Mutating a minibinder against a bacterial DUF952 protein

The target was a bacterial DUF952 domain-containing protein.

Target sequence: MSIIYHITPRVDWAKAQKIGEYRPESLTSEGFIHCSTESQAALVANAFYSAQSGLILLVIDPARLTAPLQWDPPAHPAPESAPASLHGEFPHIYGALNLDAVIETRYFSPDAKGIFTFPKA

Starting binder sequence: NPEAEKEELRAMLRAMRERYGDEGMSDELIENIVEAFEGLSLEEYKAVLYEAMRIAEARRRRRKRKRSQ

All structures and outcomes here were computed rather than measured, and real binding may differ.

Round 1 tested Pro2→Lys in the binder's first helix, where proline had no steady target contact. The mutation was predicted to be harmless but was not kept. Lysine made no steady contact either, which probably explained the tie, although binder Ala58 lost its contact with target Glu30.

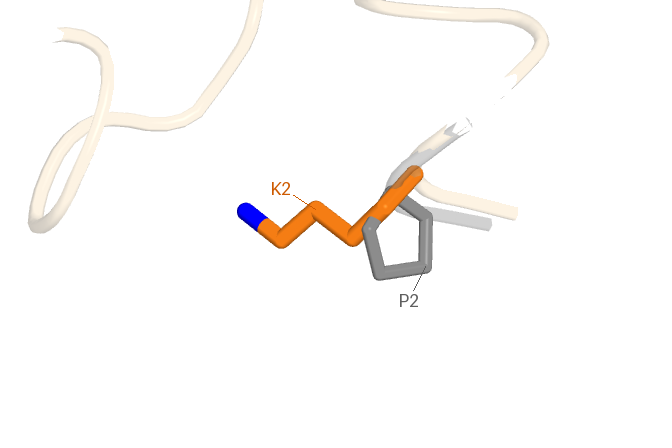
Pro2→Lys, with the old binder overlaid on the new pose, has the old side chain in gray and the new in orange, while target residues, blue in other close-ups, are too distant to appear. Throughout, dashed lines are the polar contacts of just the one model drawn; the discussion ignores those that don't recur across predictions.

Round 2 combined Glu51→Phe + Arg54→Leu + Arg59→Trp in helix 3. Glu51 had hydrogen-bonded to target His34 and His92 and touched Phe90, Arg54 had formed a salt bridge with target Glu30 and touched Ala75, and Arg59 had rested on target Phe48. Predicted affinity fell sharply. The binder could not be placed reliably, perhaps because polar pairings were lost, though no single mutation could be blamed.

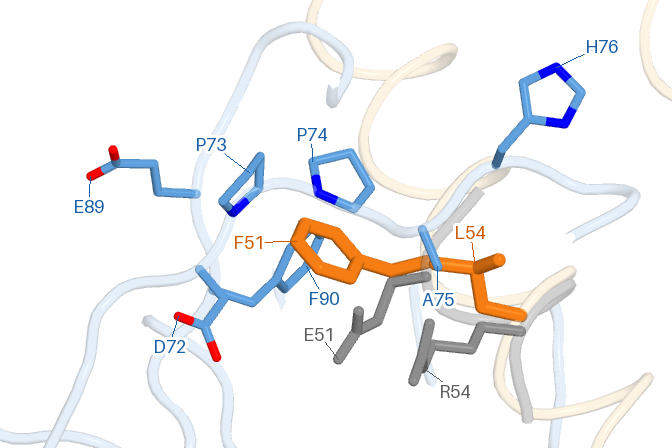
Glu51→Phe + Arg54→Leu, overlaid on the earlier pose, near target Pro74, Ala75 and Phe90.

Round 3 tried Met25→Leu in a binder loop that grazed target Asn46, Ala47 and Ser50. Predicted binding was about the same, and methionine stayed. Leucine brushed only Ser50, suggesting that those glancing contacts mattered little.

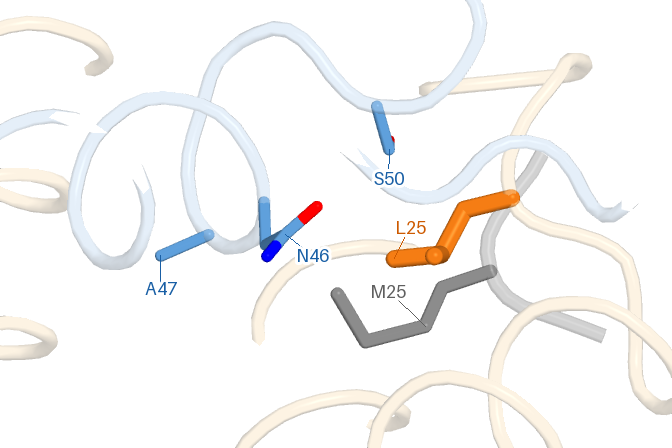
Met25→Leu beside target Asn46, Ala47 and Ser50.

In round 4, Glu51→Leu alone replaced the partner of target His34 and His92. It came out far behind in the prediction, with no dependable pose. Leucine is close to glutamate in size, but its side chain cannot accept hydrogen bonds, a likely cause.

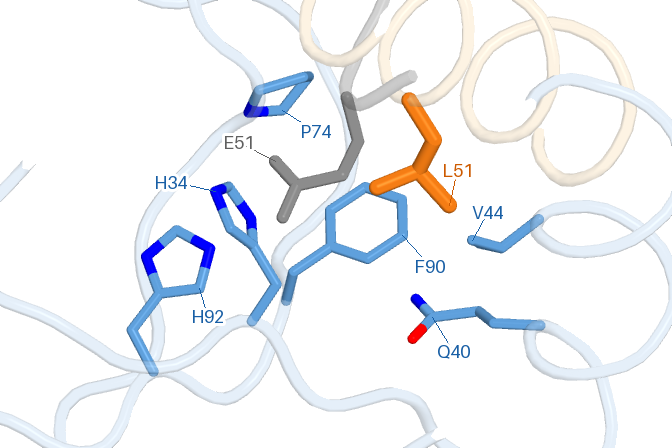
Glu51→Leu, overlaid on the earlier pose, near target His34, Phe90 and His92.

Round 5 put Glu51→Tyr against the same target histidines and Phe90. Predicted binding was much weaker and the placement uncertain. A hydroxyl on a bulky ring apparently could not stand in for the carboxylate.

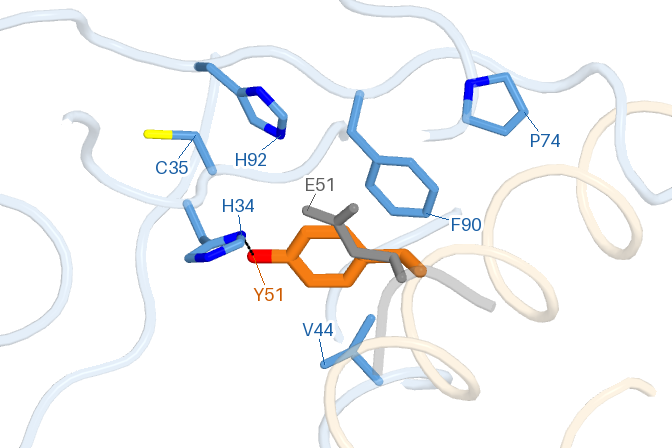
Glu51→Tyr among target His34, Phe90 and His92.

Round 6 made Arg19→Ile + Ala47→Ile + Glu57→Phe. Arg19 had no steady contact, Ala47 lay against target Phe90, and Glu57 skimmed target Pro77. The variant was inferior by the score. Without a trustworthy pose, the contacts offered no explanation.

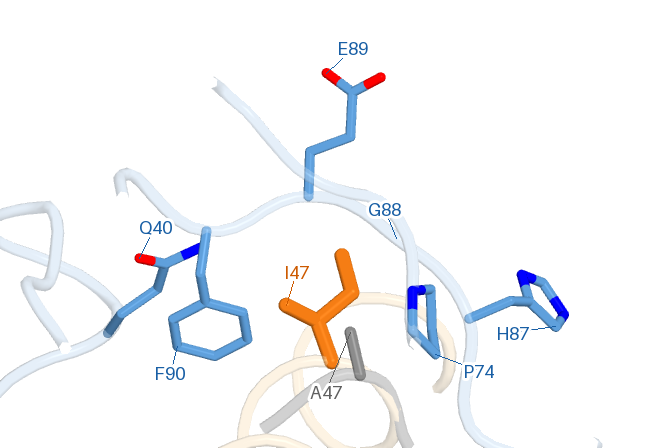
Ala47→Ile near target Gln40, Pro74 and Phe90.

Round 7 tested Ala47→Ser, changing only that helix 3 neighbor of target Phe90. Predicted affinity rose, and this became the working design. Serine lightly touched target Pro74, Leu86 and Phe90. A small polar group may have suited the spot, but the contacts did not clearly account for the gain.

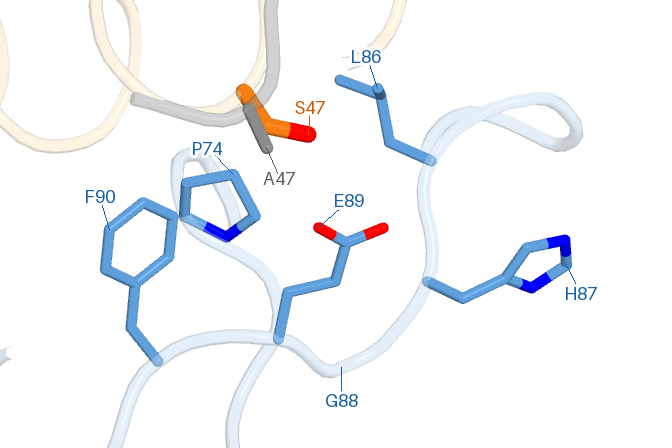
Ala47→Ser beside target Pro74, Leu86 and Phe90.

Round 8 introduced Met16→Tyr in helix 1, where methionine just reached target Ala47. The mutation was predicted to be harmful. No reliable pose emerged, possibly because a rigid ring fitted less easily than a flexible chain.

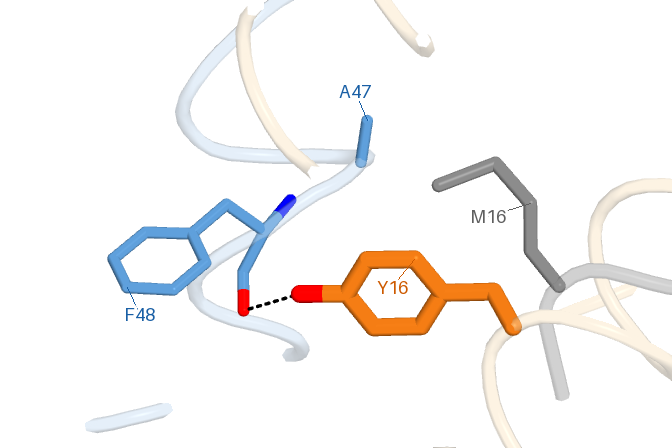
Met16→Tyr near target Ala47 and Phe48.

In round 9, Glu51→Ser shortened the side chain bonded to target His34 and His92. Predicted affinity fell steeply, and the binder's position became uncertain. With hydrophobic, aromatic and small polar replacements all faring badly, the site seemed to need glutamate's combination of reach and hydrogen bonding.

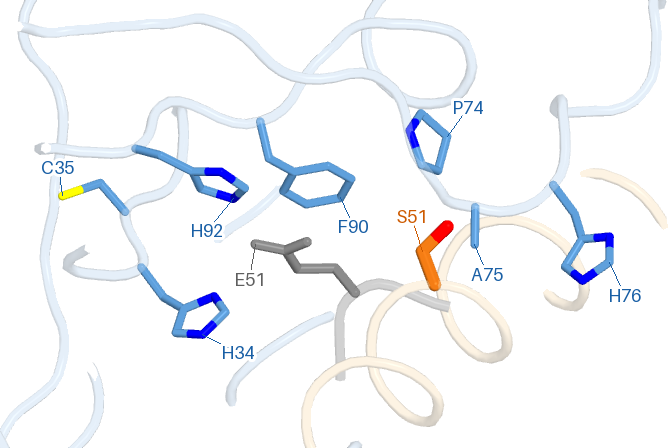
Glu51→Ser with target His34, Phe90 and His92.

Round 10 tried Tyr50→Arg in helix 3, where the ring lay against target Pro74 and Leu86. It came out behind in the prediction. The pose was unresolved, but a charged chain plausibly suited these nonpolar partners less well.

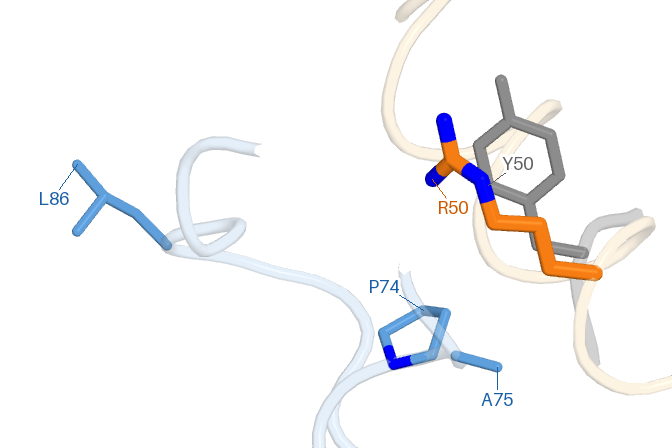
Tyr50→Arg beside target Pro74, Ala75 and Leu86.

Round 11 made Asn32→Met in helix 2. The asparagine had hydrogen-bonded to the backbone of target Lys113 and touched both that residue and Ile115. Predicted binding was far weaker, with no convincing placement. Methionine lacks the side-chain amide, so losing that bond was a likely reason.

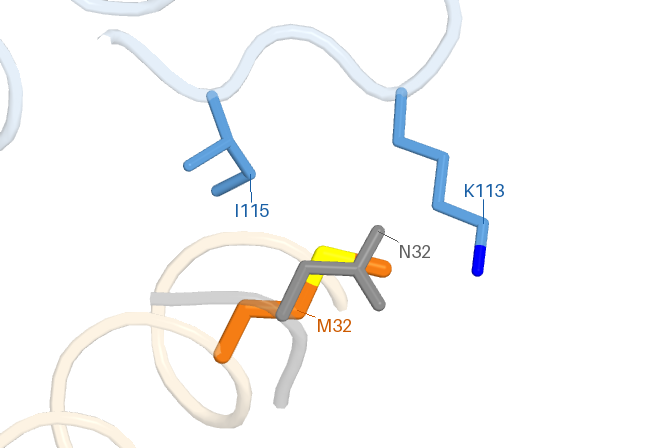
Asn32→Met next to target Lys113 and Ile115.

Round 12 joined Glu23→Ser + Leu40→Met + Tyr50→Gly. Of the two loop residues, Glu23 had no steady contact and Leu40 touched target Leu43, while Tyr50 covered target Pro74 and Leu86. The combination was inferior by the score. Ser23 stayed clear and Met40 still met target Leu43, but Gly50 only grazed target Pro74 and Ala75. Losing the ring may have outweighed new contacts made by binder Met25, Tyr45 and Val48, though its effect was not isolated.

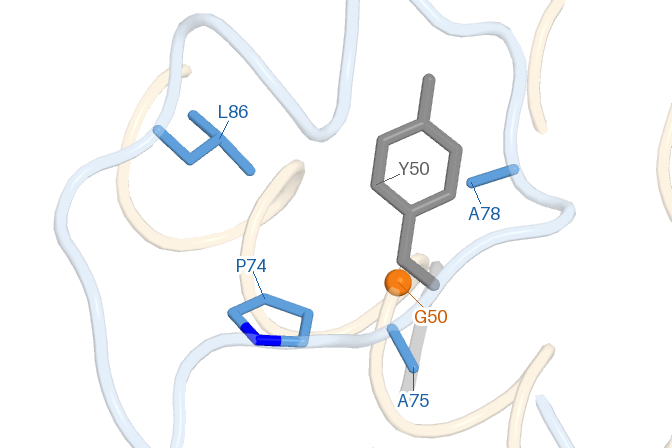
Tyr50→Gly near target Pro74, Ala75 and Leu86.

Round 13 combined Val48→Ile + Ile55→Met + Ala56→Gly in helix 3. Val48 had touched target Leu43 and Val44, Ile55 target His34 and Phe48, and Ala56 target Phe48. Predicted affinity rose greatly, and all three joined Ser47 in the working design. Ile48 additionally reached target Gln40 and Phe90, Met55 added target Val44, and Gly56 scarcely met target Phe48. The longer side chains probably filled this largely hydrophobic patch better, but the credit belonged to the set.

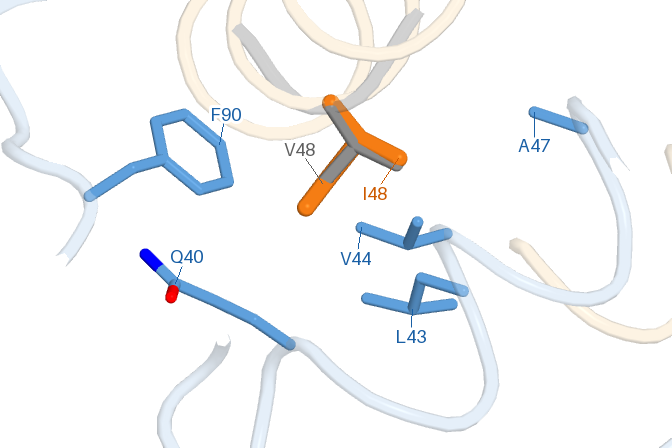
Val48→Ile among target Gln40, Leu43, Val44 and Phe90.

Round 14 tested Met16→Tyr on this new background, where methionine still skimmed target Ala47. The variant came out far behind in the prediction. Tyrosine only brushed target Ala47 and Phe48, contacts too slight to explain so large a loss.

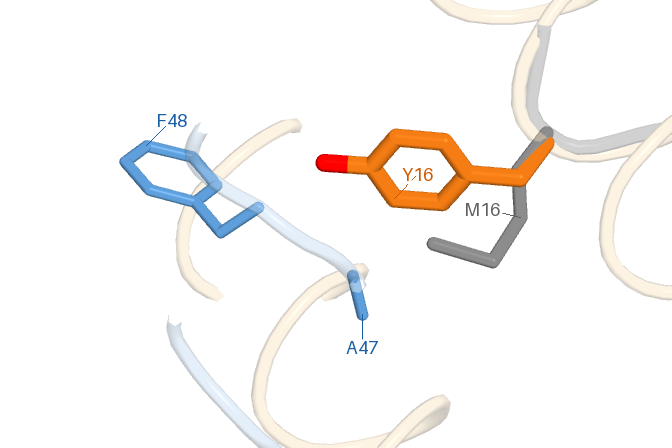
Met16→Tyr beside target Ala47 and Phe48.

Round 15 made Asn32→Gly + Phe37→His + Ala58→Val. Asn32 had bonded to the backbone of target Lys113, Phe37 had leaned on target Leu43, and Ala58 on target Glu30. Predicted binding was weaker. Gly32 just grazed target Ile115, and His37 had no steady partner. Those helix 2 losses probably outweighed the gains, as Val58 spread to target Glu25 and Ser26 and binder Met25 settled against target Ala47.

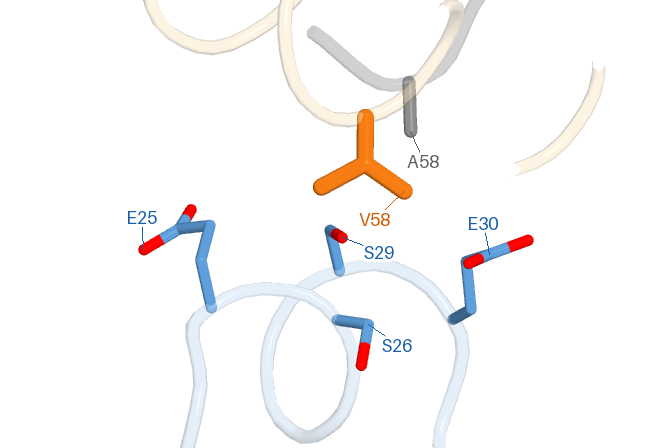
Ala58→Val near target Glu25, Ser26 and Glu30.

In round 16, Arg54→Gly replaced a residue that formed a salt bridge with target Glu30 and touched Phe32 and His34. Predicted affinity hardly moved, and arginine was retained. Glycine made only faint contacts, while binder Glu51 gained a hydrogen bond to the backbone of target Ala75. Either that compensated or the salt bridge was worth little.

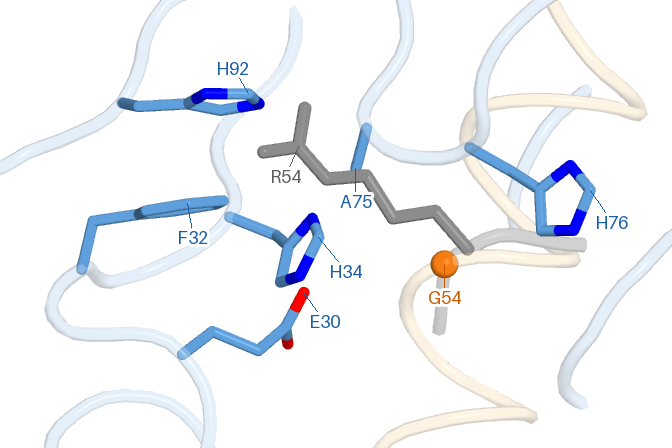
Arg54→Gly with target Glu30, Phe32, His34 and Ala75.

Round 17 tried Glu43→Asp + Arg54→Thr + Arg61→Met. Glu43 had touched target Leu86, Arg54 had paired with target Glu30, and Arg61 had grazed target Ser29. The set was predicted to be harmless and was not adopted. Asp43 still met target Leu86, Thr54 touched target His34, and Met61 had no steady contact, while binder Tyr50 and Ala52 gained contacts with target Pro77 and Phe48, respectively. Again the salt bridge seemed dispensable.

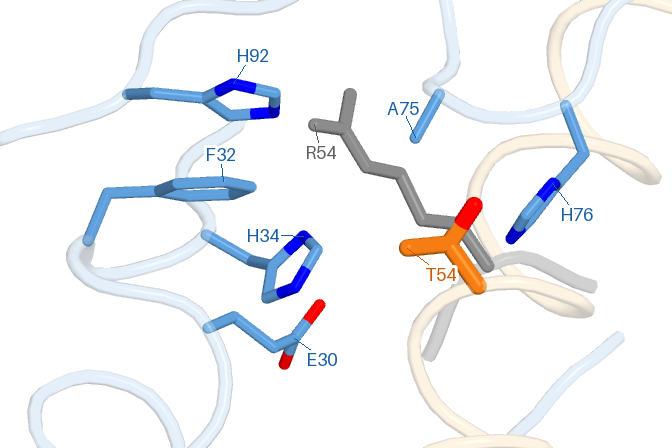
Arg54→Thr near target Glu30, Phe32 and His34.

Round 18 brought Leu29→Met + Ile48→Phe + Arg59→Tyr. Leu29 had touched target Ser50 and Gly114, Ile48 had nestled among target Gln40, Leu43, Val44 and Phe90, and Arg59 had lain on target Phe48. The variant was far inferior by the score and could not be positioned with confidence. Phenylalanine may have overfilled its site, but the other mutations could equally have contributed.

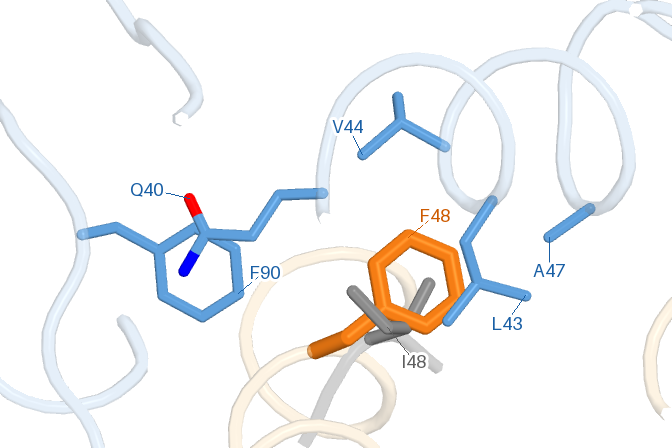
Ile48→Phe among target Gln40, Leu43, Val44 and Phe90.

Round 19 tested Tyr50→Val, where the ring by then spanned target Pro74, Ala75, His76, Pro83 and Leu86. Predicted affinity fell heavily. Valine kept only Pro74, suggesting, in line with the arginine and glycine variants, that this surface favored a broad ring.

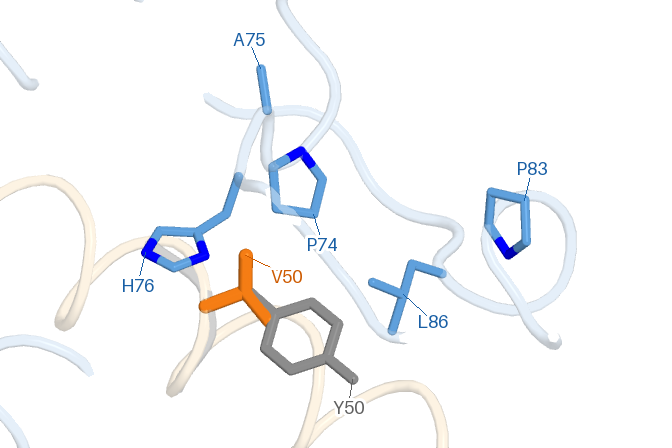
Tyr50→Val beside target Pro74, Ala75, His76, Pro83 and Leu86.

The best design came from round 13 and carried Ala47→Ser + Val48→Ile + Ile55→Met + Ala56→Gly. It finished far ahead of the start in the prediction, with a confidently modelled interface.

Final binder sequence: NPEAEKEELRAMLRAMRERYGDEGMSDELIENIVEAFEGLSLEEYKSILYEAMRMGEARRRRRKRKRSQ

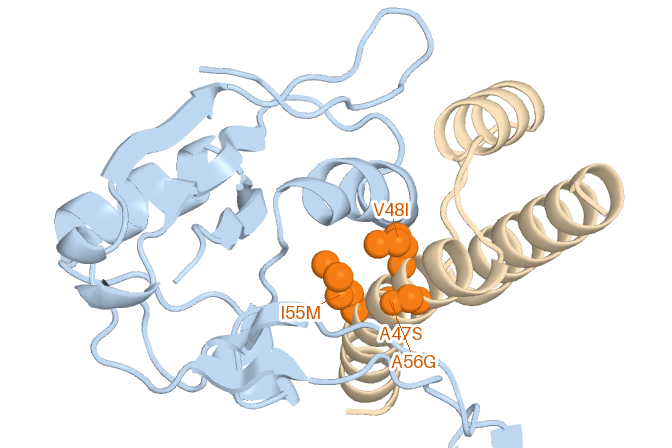
The final complex has the target in pale blue, the binder in pale orange and the mutated side chains as orange spheres.

The predictions favored a binder with two polar anchors: Glu51, whose carboxylate reached target His34 and His92, and Asn32, whose amide met the backbone of target Lys113. They also favored the broad aromatic Tyr50 across the target loop from Pro74 to Leu86, and a small serine at binder position 47. Against the hydrophobic patch of target Leu43, Val44, Phe48 and Phe90, they preferred nonpolar Ile48 and Met55 together with Gly56. Binder positions 2, 25 and 54 tolerated change without benefit. The changes to avoid were replacing either anchor, removing the ring at position 50 and putting tyrosine at 16. Bulk at 47, a ring at 48 and histidine at 37 were also suspect, though each was tested only alongside other mutations.